The starting design is an antibody Fv that sits against the helices and loops of its target, a CdiI immunity protein domain-containing protein, with the heavy chain (HC) making most of the contact and the light chain (LC) touching one edge.

Target sequence, possibly one domain of the protein: MRHTLTDLARCLWGDEYGPTPACDAPWQHEESYFTELLTFAGPDEILAMLRTLCPHVVDGYLPVWVRNLAHRLLLLQCPDDPALLREAANSLYSHGPDWDDIAEELTGRADALEA

Starting design: VH: QVQLVQSGAEVKKPGSSVKVSCKASGGRISNYNIGWVRQAPGQGLEWVGSVNPFLDTTNYARKFQGRVTITADKSSNIAYMELTSLRFEDTAVYYCARLVFGESKEIRKINGIILFVWGQGTTVTVSS VL: QSALTQPPSASGSPGQSVTISCTGTYNNMGPDNGVSWYQQHAGKVPKLMIFENSKRASGVPDRFSGSKSGNTASLTVSGLQAEDEADYYCSSKENNGIYAVFGGGTKLTVL

Predicted complex (target, then binder):
């Protein structure tokens, strides 16, 4: 059975909504393996993970650092998509003030593209 | 950075409705989760609910489910909290605030509700 | 009755340290629950002081610190100053749903 990013994230950080795939192999619990797959994932796969595990889930599907990295990698592949820029900004604003300056820049880029 | 300015005091009769506004300035309301909290005279803080205007998602405390509606108007940059079927015990100061979801470092998952920036409050008095 | 239990009052002299406790249950103050602390001066709006158990909000002096052990969180105010006289509320999230819960508040008096 092939594991998606979403399935690996569930093995690493859990899921409250139902059965996860079998998480028996040691590599399914390695953040380095997940990070490598995320690094080379296409936009559709990154979005599928984000839409499945964020933002309606409050209790621990994705750590904030995973979510931030996923949005960054998504925007590197889709730099001129105003909807994705605004989604990333909303995610940054929702999870602390530490990155508000970056979120404001993303919002500004979206505004410019839609002007 | 963002500032939240709320509508003025309201005096209402039991059984009526109130709609409190929360206008963002120095920021865009669609960027923020907005939480609502109330404080009855001489009492502590009580959670009412929240909205994410970007996603159009809401969460309401069980006590208010069915009587509260929390919305946001992106074009006016205003969030609203409407409370219906008012009772004398609904007399309180109602606050809006920027809501952030915090993380527990131990398990590295979201496990907190944090209210960073507060509006000045709106006094709602329910009396005959 | 508040979901989180705080002492109704605390006091100290200028320069001293005071610790305010906040006790909950496994479902709101367990290992998975982050704690925030709010300061409210009389007649004013609450202000965030501490979040995620121990992280200070922007502009909050170093003399405010937070910790959590078991089902009890603590706010420590060291080097007490007259301006620290206020009500202090702890807050956490319930495990099942997006609910903030609050303590009943502690009135801190600076003698």

All structures and binding effects here are computed, and only experiments could confirm them. Numbering is sequential along each chain, and binder residues carry an HC or LC label.

HC Asn31 and HC Tyr32 lie against target Tyr93, and HC Phe54 rests on the same helix. HC Arg28 and HC Arg98 pair with target Asp111 and Asp100, respectively. HC Phe101 and the third LC loop meet target Val58. Each trial is compared with the reference, the best design up to that point.

Trial 1 combines HC L55D and LC I98L. HC Leu55 has no stable contact, while LC Ile98 leans on target Val58. The variant scores above the start and becomes the reference. Neither new residue holds a contact, but the backbones of HC Ser30 and HC Asn31 gain hydrogen bonds to target Asn90. The benefit may therefore be indirect, through a shift in how the loops sit.

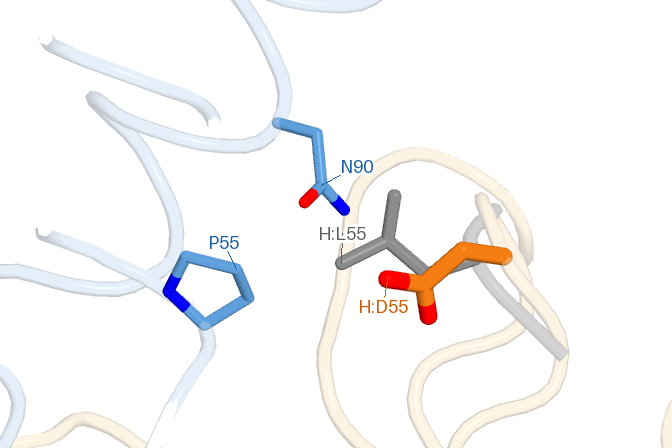
HC L55D near target Pro55 and Asn90, with the old side chain in gray, the new one in orange and target residues in blue. The close-ups each come from a single predicted structure, whose polar contacts are dashed; the text goes by what most predictions agree on, which may be fewer bonds.

Trial 2 makes HC R108H and HC G112S. In the reference, the arginine lies against target Pro63 and Trp65, and the glycine has no lasting contact. The pair scores above the reference and is carried forward. HC His108 keeps only the Pro63 contact, and HC Ser112 stays free of the target. A compact ring may suit this nonpolar patch better than a long cation, though no new contact explains the gain.

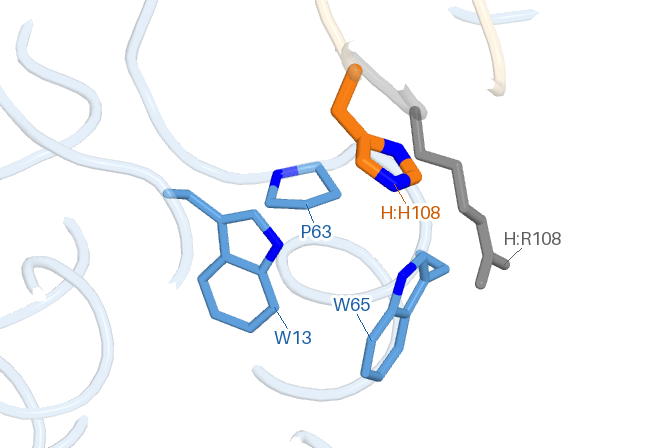
HC R108H beside target Trp13, Pro63 and Trp65.

Trial 3 introduces HC N52Q, F54H, R98L and F101R. HC Asn52 hydrogen-bonds to target Asn90, and HC Phe54 covers target Val57, Arg86, Glu87 and Asn90. HC Arg98 holds target Asp100 and the Tyr93 backbone, while HC Phe101 touches target Val58 and shares a backbone hydrogen bond with Ser94. The result scores far below the reference, and the binder cannot be placed reliably. Losing a salt bridge along with hydrophobic packing is a plausible cause.

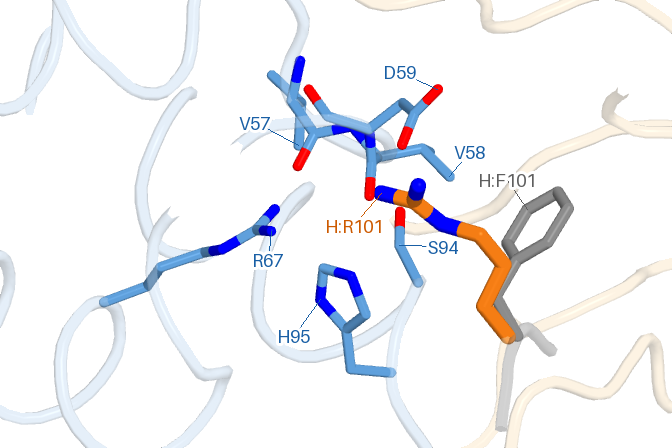
HC F101R laid onto the reference pose, with target Val58, Asp59, Arg67, Ser94 and His95.

Trial 4 tests HC R28Y and HC N31Y. The arginine pairs with target Asp111 but lies near the like charge of Arg86, and the asparagine contacts target Asn90, Tyr93 and Thr107. This variant scores below the reference. HC Tyr31 spreads over target Arg86, Ala89, Tyr93 and Thr107 and hydrogen-bonds to Arg86, but HC Tyr28 only grazes Asp111. The added packing apparently does not repay the lost salt bridge.

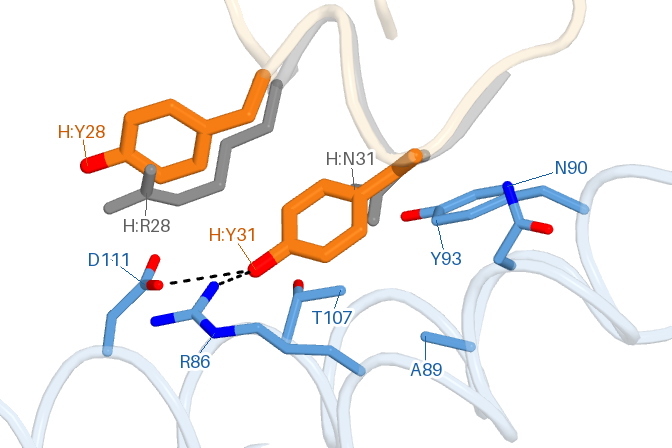
HC N31Y and R28Y with target Arg86, Ala89, Asn90, Tyr93, Thr107 and Asp111.

In trial 5, HC V100D and HC I110D replace a valine resting on target Gly96 and an isoleucine that brushes target Val58, Asp59 and His95. Together they score far below the reference. HC Asp100 hydrogen-bonds to the target Gly96 backbone, and HC Asp110 gains a salt bridge to target Arg67 and bonds to Gly60 and His95. Elsewhere, HC Ser30 and HC Thr57 lose their bonds to target Asn90 and His56. Stripping water from the carboxylates may cost more than their new contacts return.

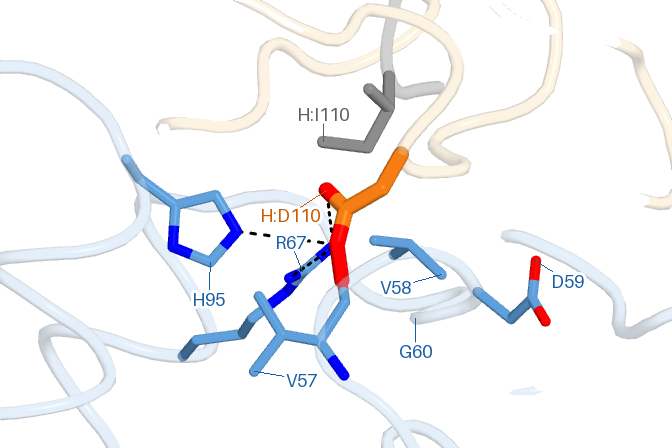
HC I110D among target Val58, Asp59, Gly60, Arg67 and His95.

Trial 6 brings HC R28V, Y32D, D55L and R98S. The arginines pair with target Asp111 and Asp100, the tyrosine lies against target Tyr93, and the aspartate skims target His56 and Val57. The design scores far below the reference, with no dependable pose. Removing these salt bridges and an aromatic contact probably leaves too little to orient the binder.

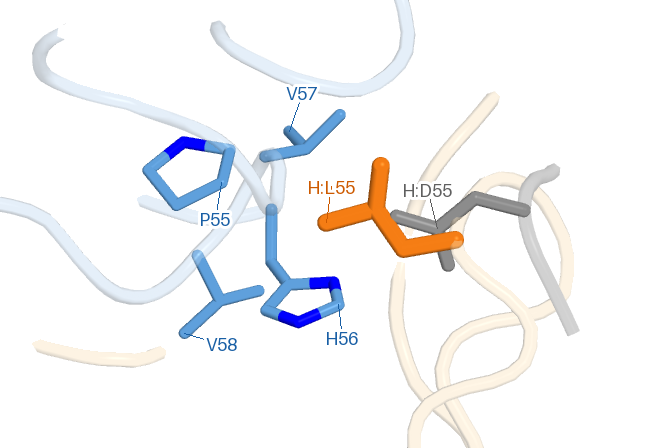
HC D55L overlaid on the reference pose, beside target Pro55, His56, Val57 and Val58.

Trial 7 makes HC D55L, H108K and F116Y, plus LC E94D. HC Asp55 lightly touches target His56 and Val57, HC His108 meets target Pro63, HC Phe116 meets target Pro97, and LC Glu94 has no stable partner. The set scores below the reference. HC Leu55 now contacts Val57, HC Lys108 adds target Trp13, and HC Tyr116 stays on Pro97. However, HC Phe54 leaves Val57 and HC Thr57 loses its His56 bond. Restoring leucine at HC 55 and a long cation at HC 108 may undo the earlier gains.

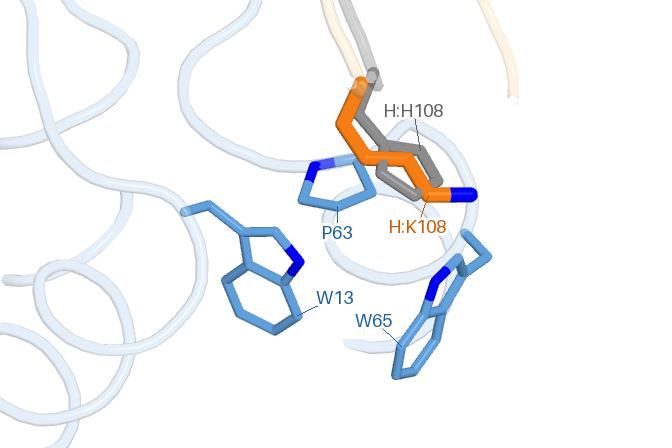
HC H108K with target Trp13, Pro63 and Trp65.

Trial 8 combines HC R28H, S30Y, Y32W and I110R. The first three original residues contact target Asp111, Asn90 and Tyr93, respectively, and the isoleucine has only glancing contacts. The combination scores below the reference. HC His28 hydrogen-bonds to Asp111, HC Tyr30 gains target Arg86, and HC Trp32 remains on Tyr93. Likely costs are the missing salt bridge and repulsion between HC Arg110 and target Arg67.

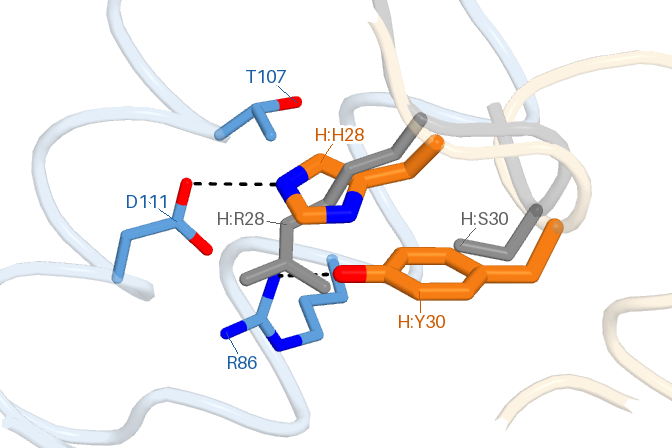
HC R28H and S30Y near target Arg86, Thr107 and Asp111.

Trial 9 pairs HC D55E with HC L99G. The aspartate just reaches target His56 and Val57, and the leucine grazes target Tyr93 and Ser94. The variant scores about level with the reference and is not kept. The longer HC Glu55 hydrogen-bonds to His56 and the Val57 backbone, but HC Thr57 and HC Phe54 lose their contacts with those residues. This looks like an even exchange.

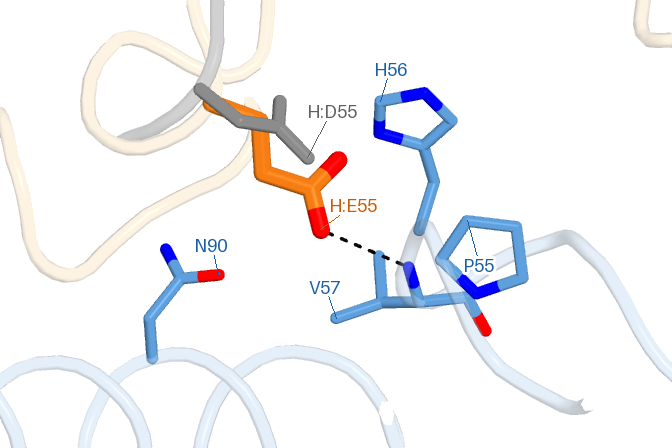
HC D55E beside target Pro55, His56, Val57 and Asn90.

Trial 10 introduces HC R28F, F54Y, V100K and F101S. On the target, the arginine holds Asp111, the first phenylalanine covers Val57 and the helix around Glu87, the valine meets Gly96, and the second phenylalanine meets Val58 and Ser94. These mutations score far below the reference and leave the pose uncertain. Lost packing near Val58 and a bulky charge beside Gly96 could both contribute, as could the lost salt bridge.

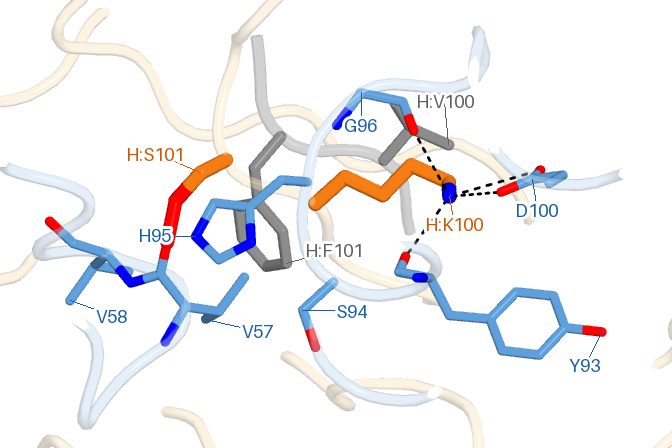
HC V100K and F101S with target Val58, Tyr93, Ser94, His95, Gly96 and Asp100.

In trial 11, HC R28H and HC N33L change the salt-bridge partner of target Asp111 and a hydrogen-bond partner of target Ser94. The design scores below the reference. HC His28 still touches and hydrogen-bonds to Asp111, while HC Leu33 lies against target Val58 and Ser94. Histidine is mostly neutral and a leucine side chain cannot hydrogen-bond, so weaker polar pairing is the likely reason.

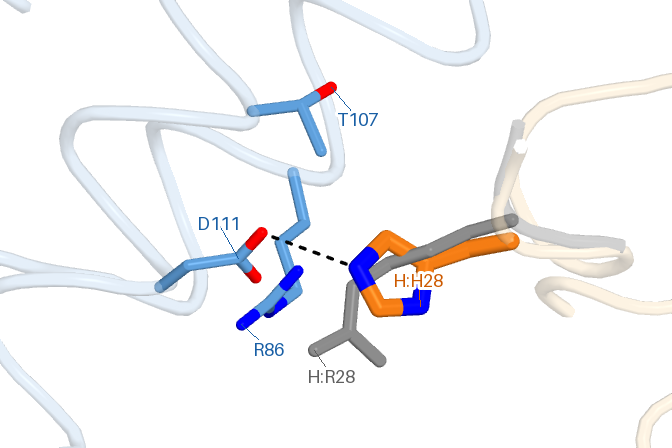
HC R28H with target Arg86, Thr107 and Asp111.

Trial 12 tests HC F54E and HC R98Y. The phenylalanine covers target Val57, Arg86, Glu87 and Asn90, and the arginine links target Asp100 with the Tyr93 backbone. The pair scores far below the reference, and no trustworthy pose emerges. Tyrosine cannot supply the arginine's charge, and glutamate may be repelled by target Glu87.

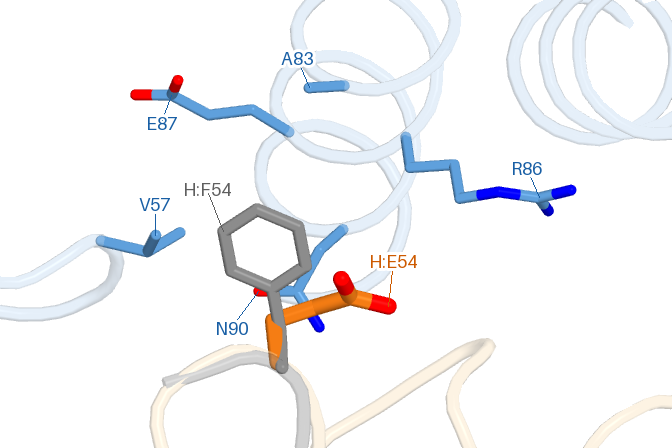
HC F54E placed on the reference pose, with target Val57, Ala83, Arg86, Glu87 and Asn90.

Trial 13 makes HC Y32L, R98K, F101Y and E103G. In order, the old residues contact target Tyr93, Asp100 and the Tyr93 backbone, Val58 and Ser94, and Val64. This set scores far below the reference. HC Tyr101 keeps its contacts and adds a backbone bond to target Gly96, but HC Leu32 and HC Gly103 lose touch with the target. HC Lys98 retains the salt bridge without the Tyr93 bond, and HC Asn31 loses its hydrogen bonds. The losses around Tyr93 and Val64 probably add up.

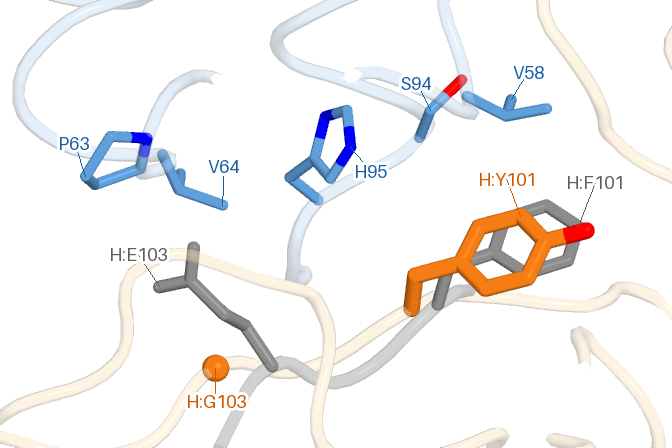
HC F101Y and E103G near target Val58, Pro63, Val64, Ser94 and His95.

Trial 14 joins HC R98I and HC V100D, changing residues that contact target Tyr93, Asp100 and Gly96. The variant scores far below the reference and has no well-defined placement. Removing a positive charge and adding a negative one near target Asp100 may turn attraction into repulsion.

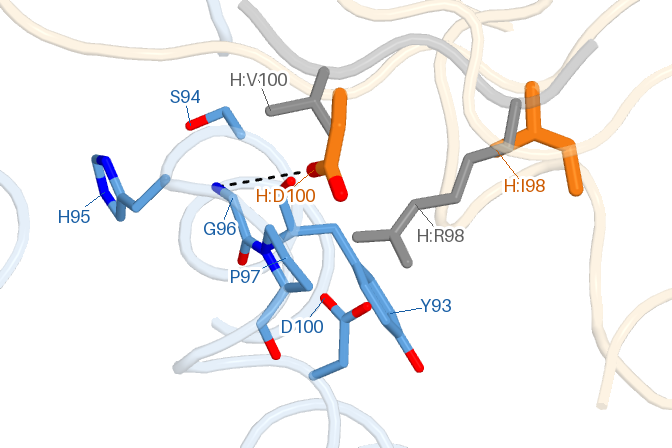
HC V100D and R98I beside target Tyr93, Gly96, Pro97 and Asp100.

Trial 15 tries HC S30G and HC F101I. The serine backbone bonds to target Asn90, and the phenylalanine contacts target Val58 and the Ser94 backbone. The result scores below the reference. HC Ile101 preserves those contacts and adds target His95, but HC Gly30 hardly reaches Asn90 and HC Asn31 loses its bond to target Thr107. Glycine may loosen the loop, or isoleucine may fit less well than a ring.

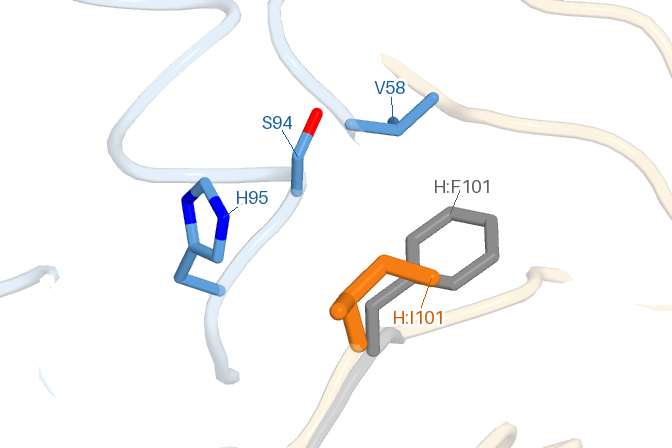
HC F101I with target Val58, Ser94 and His95.

Trial 16 combines HC S30E, P53A, I114T and F116L. The serine bonds to target Asn90 through its backbone, the phenylalanine rests on target Pro97, and the other two have no lasting contact. The design scores above the reference and replaces it. HC Glu30 keeps the backbone bond and adds a salt bridge to target Arg86. HC Leu116 stays on Pro97, joined by LC Phe51, and HC Glu103 gains target Pro63, although HC Phe54 leaves target Val57. The new charge pair is the clearest candidate for the gain, but no variant isolates it.

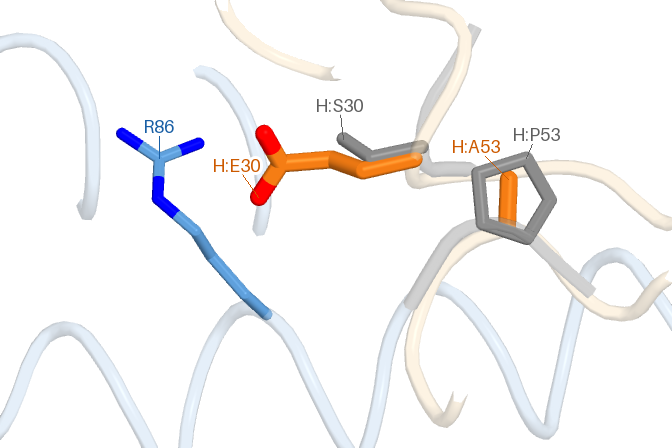
HC S30E and P53A with target Arg86.

Trial 17 makes HC F54K and HC E103Y. The phenylalanine covers target Arg86, Glu87 and Asn90, while the glutamate lies on target Pro63 and Val64 and bonds to the Val64 backbone. The pair scores below the reference. HC Lys54 loses Glu87, HC Tyr103 keeps the packing without the hydrogen bond, and HC His108 comes off Pro63. A flat ring on the helix and a carboxylate at the Val64 backbone seem to be the better matches.

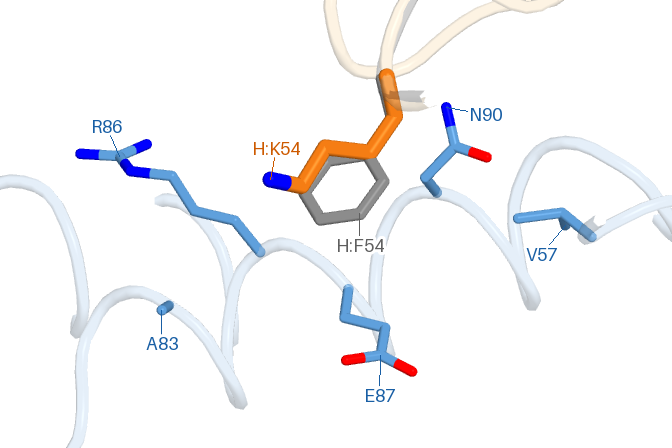
HC F54K near target Val57, Ala83, Arg86, Glu87 and Asn90.

The best design overall is that of trial 16, which scores far above the start and has a confidently predicted interface. It carries HC S30E, P53A, L55D, R108H, G112S, I114T and F116L, plus LC I98L.

Final design: VH: QVQLVQSGAEVKKPGSSVKVSCKASGGRIENYNIGWVRQAPGQGLEWVGSVNAFDDTTNYARKFQGRVTITADKSSNIAYMELTSLRFEDTAVYYCARLVFGESKEIHKINSITLLVWGQGTTVTVSS VL: QSALTQPPSASGSPGQSVTISCTGTYNNMGPDNGVSWYQQHAGKVPKLMIFENSKRASGVPDRFSGSKSGNTASLTVSGLQAEDEADYYCSSKENNGLYAVFGGGTKLTVL

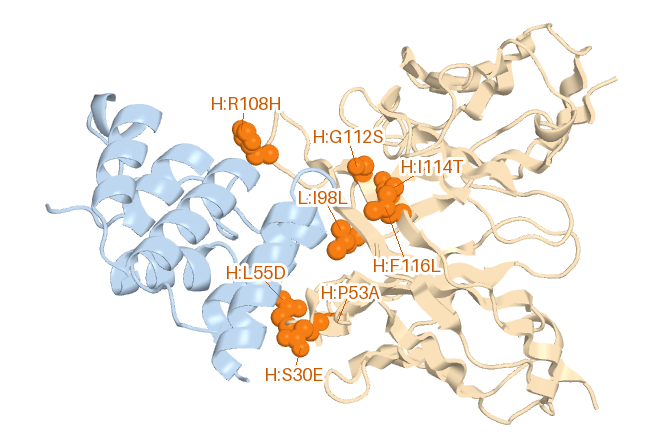
The final complex, with the target in pale blue, the binder in pale orange and side chains that differ from the start as orange spheres.

Because every trial changes several residues, preferences at single positions are inferences. The predictions most consistently favor arginine at HC 98, where it reaches both target Asp100 and the Tyr93 backbone; every variant replacing it, even with lysine, scores far below its reference. They also favor matched charges in the first HC loop, with HC Arg28 facing target Asp111 and HC Glu30 facing target Arg86.

For packing, the predictions favor HC Tyr32 on target Tyr93, HC Phe54 on the helix around target Glu87, HC Phe101 on target Val58, and a small nonpolar HC Val100 against target Gly96. The favored hydrogen-bonding residues are asparagines at HC 31, 33 and 52, facing target Thr107, Ser94 and Asn90, and HC Glu103 at the target Val64 backbone. Around this core, an acid suits HC 55, histidine suits HC 108, and leucine suffices at HC 116.

The predictions disfavor charges at HC 54, 100, 101 and 110, and they disfavor giving up a salt bridge or a well-placed hydrogen bond for extra bulk, even when the larger side chain touches more of the target.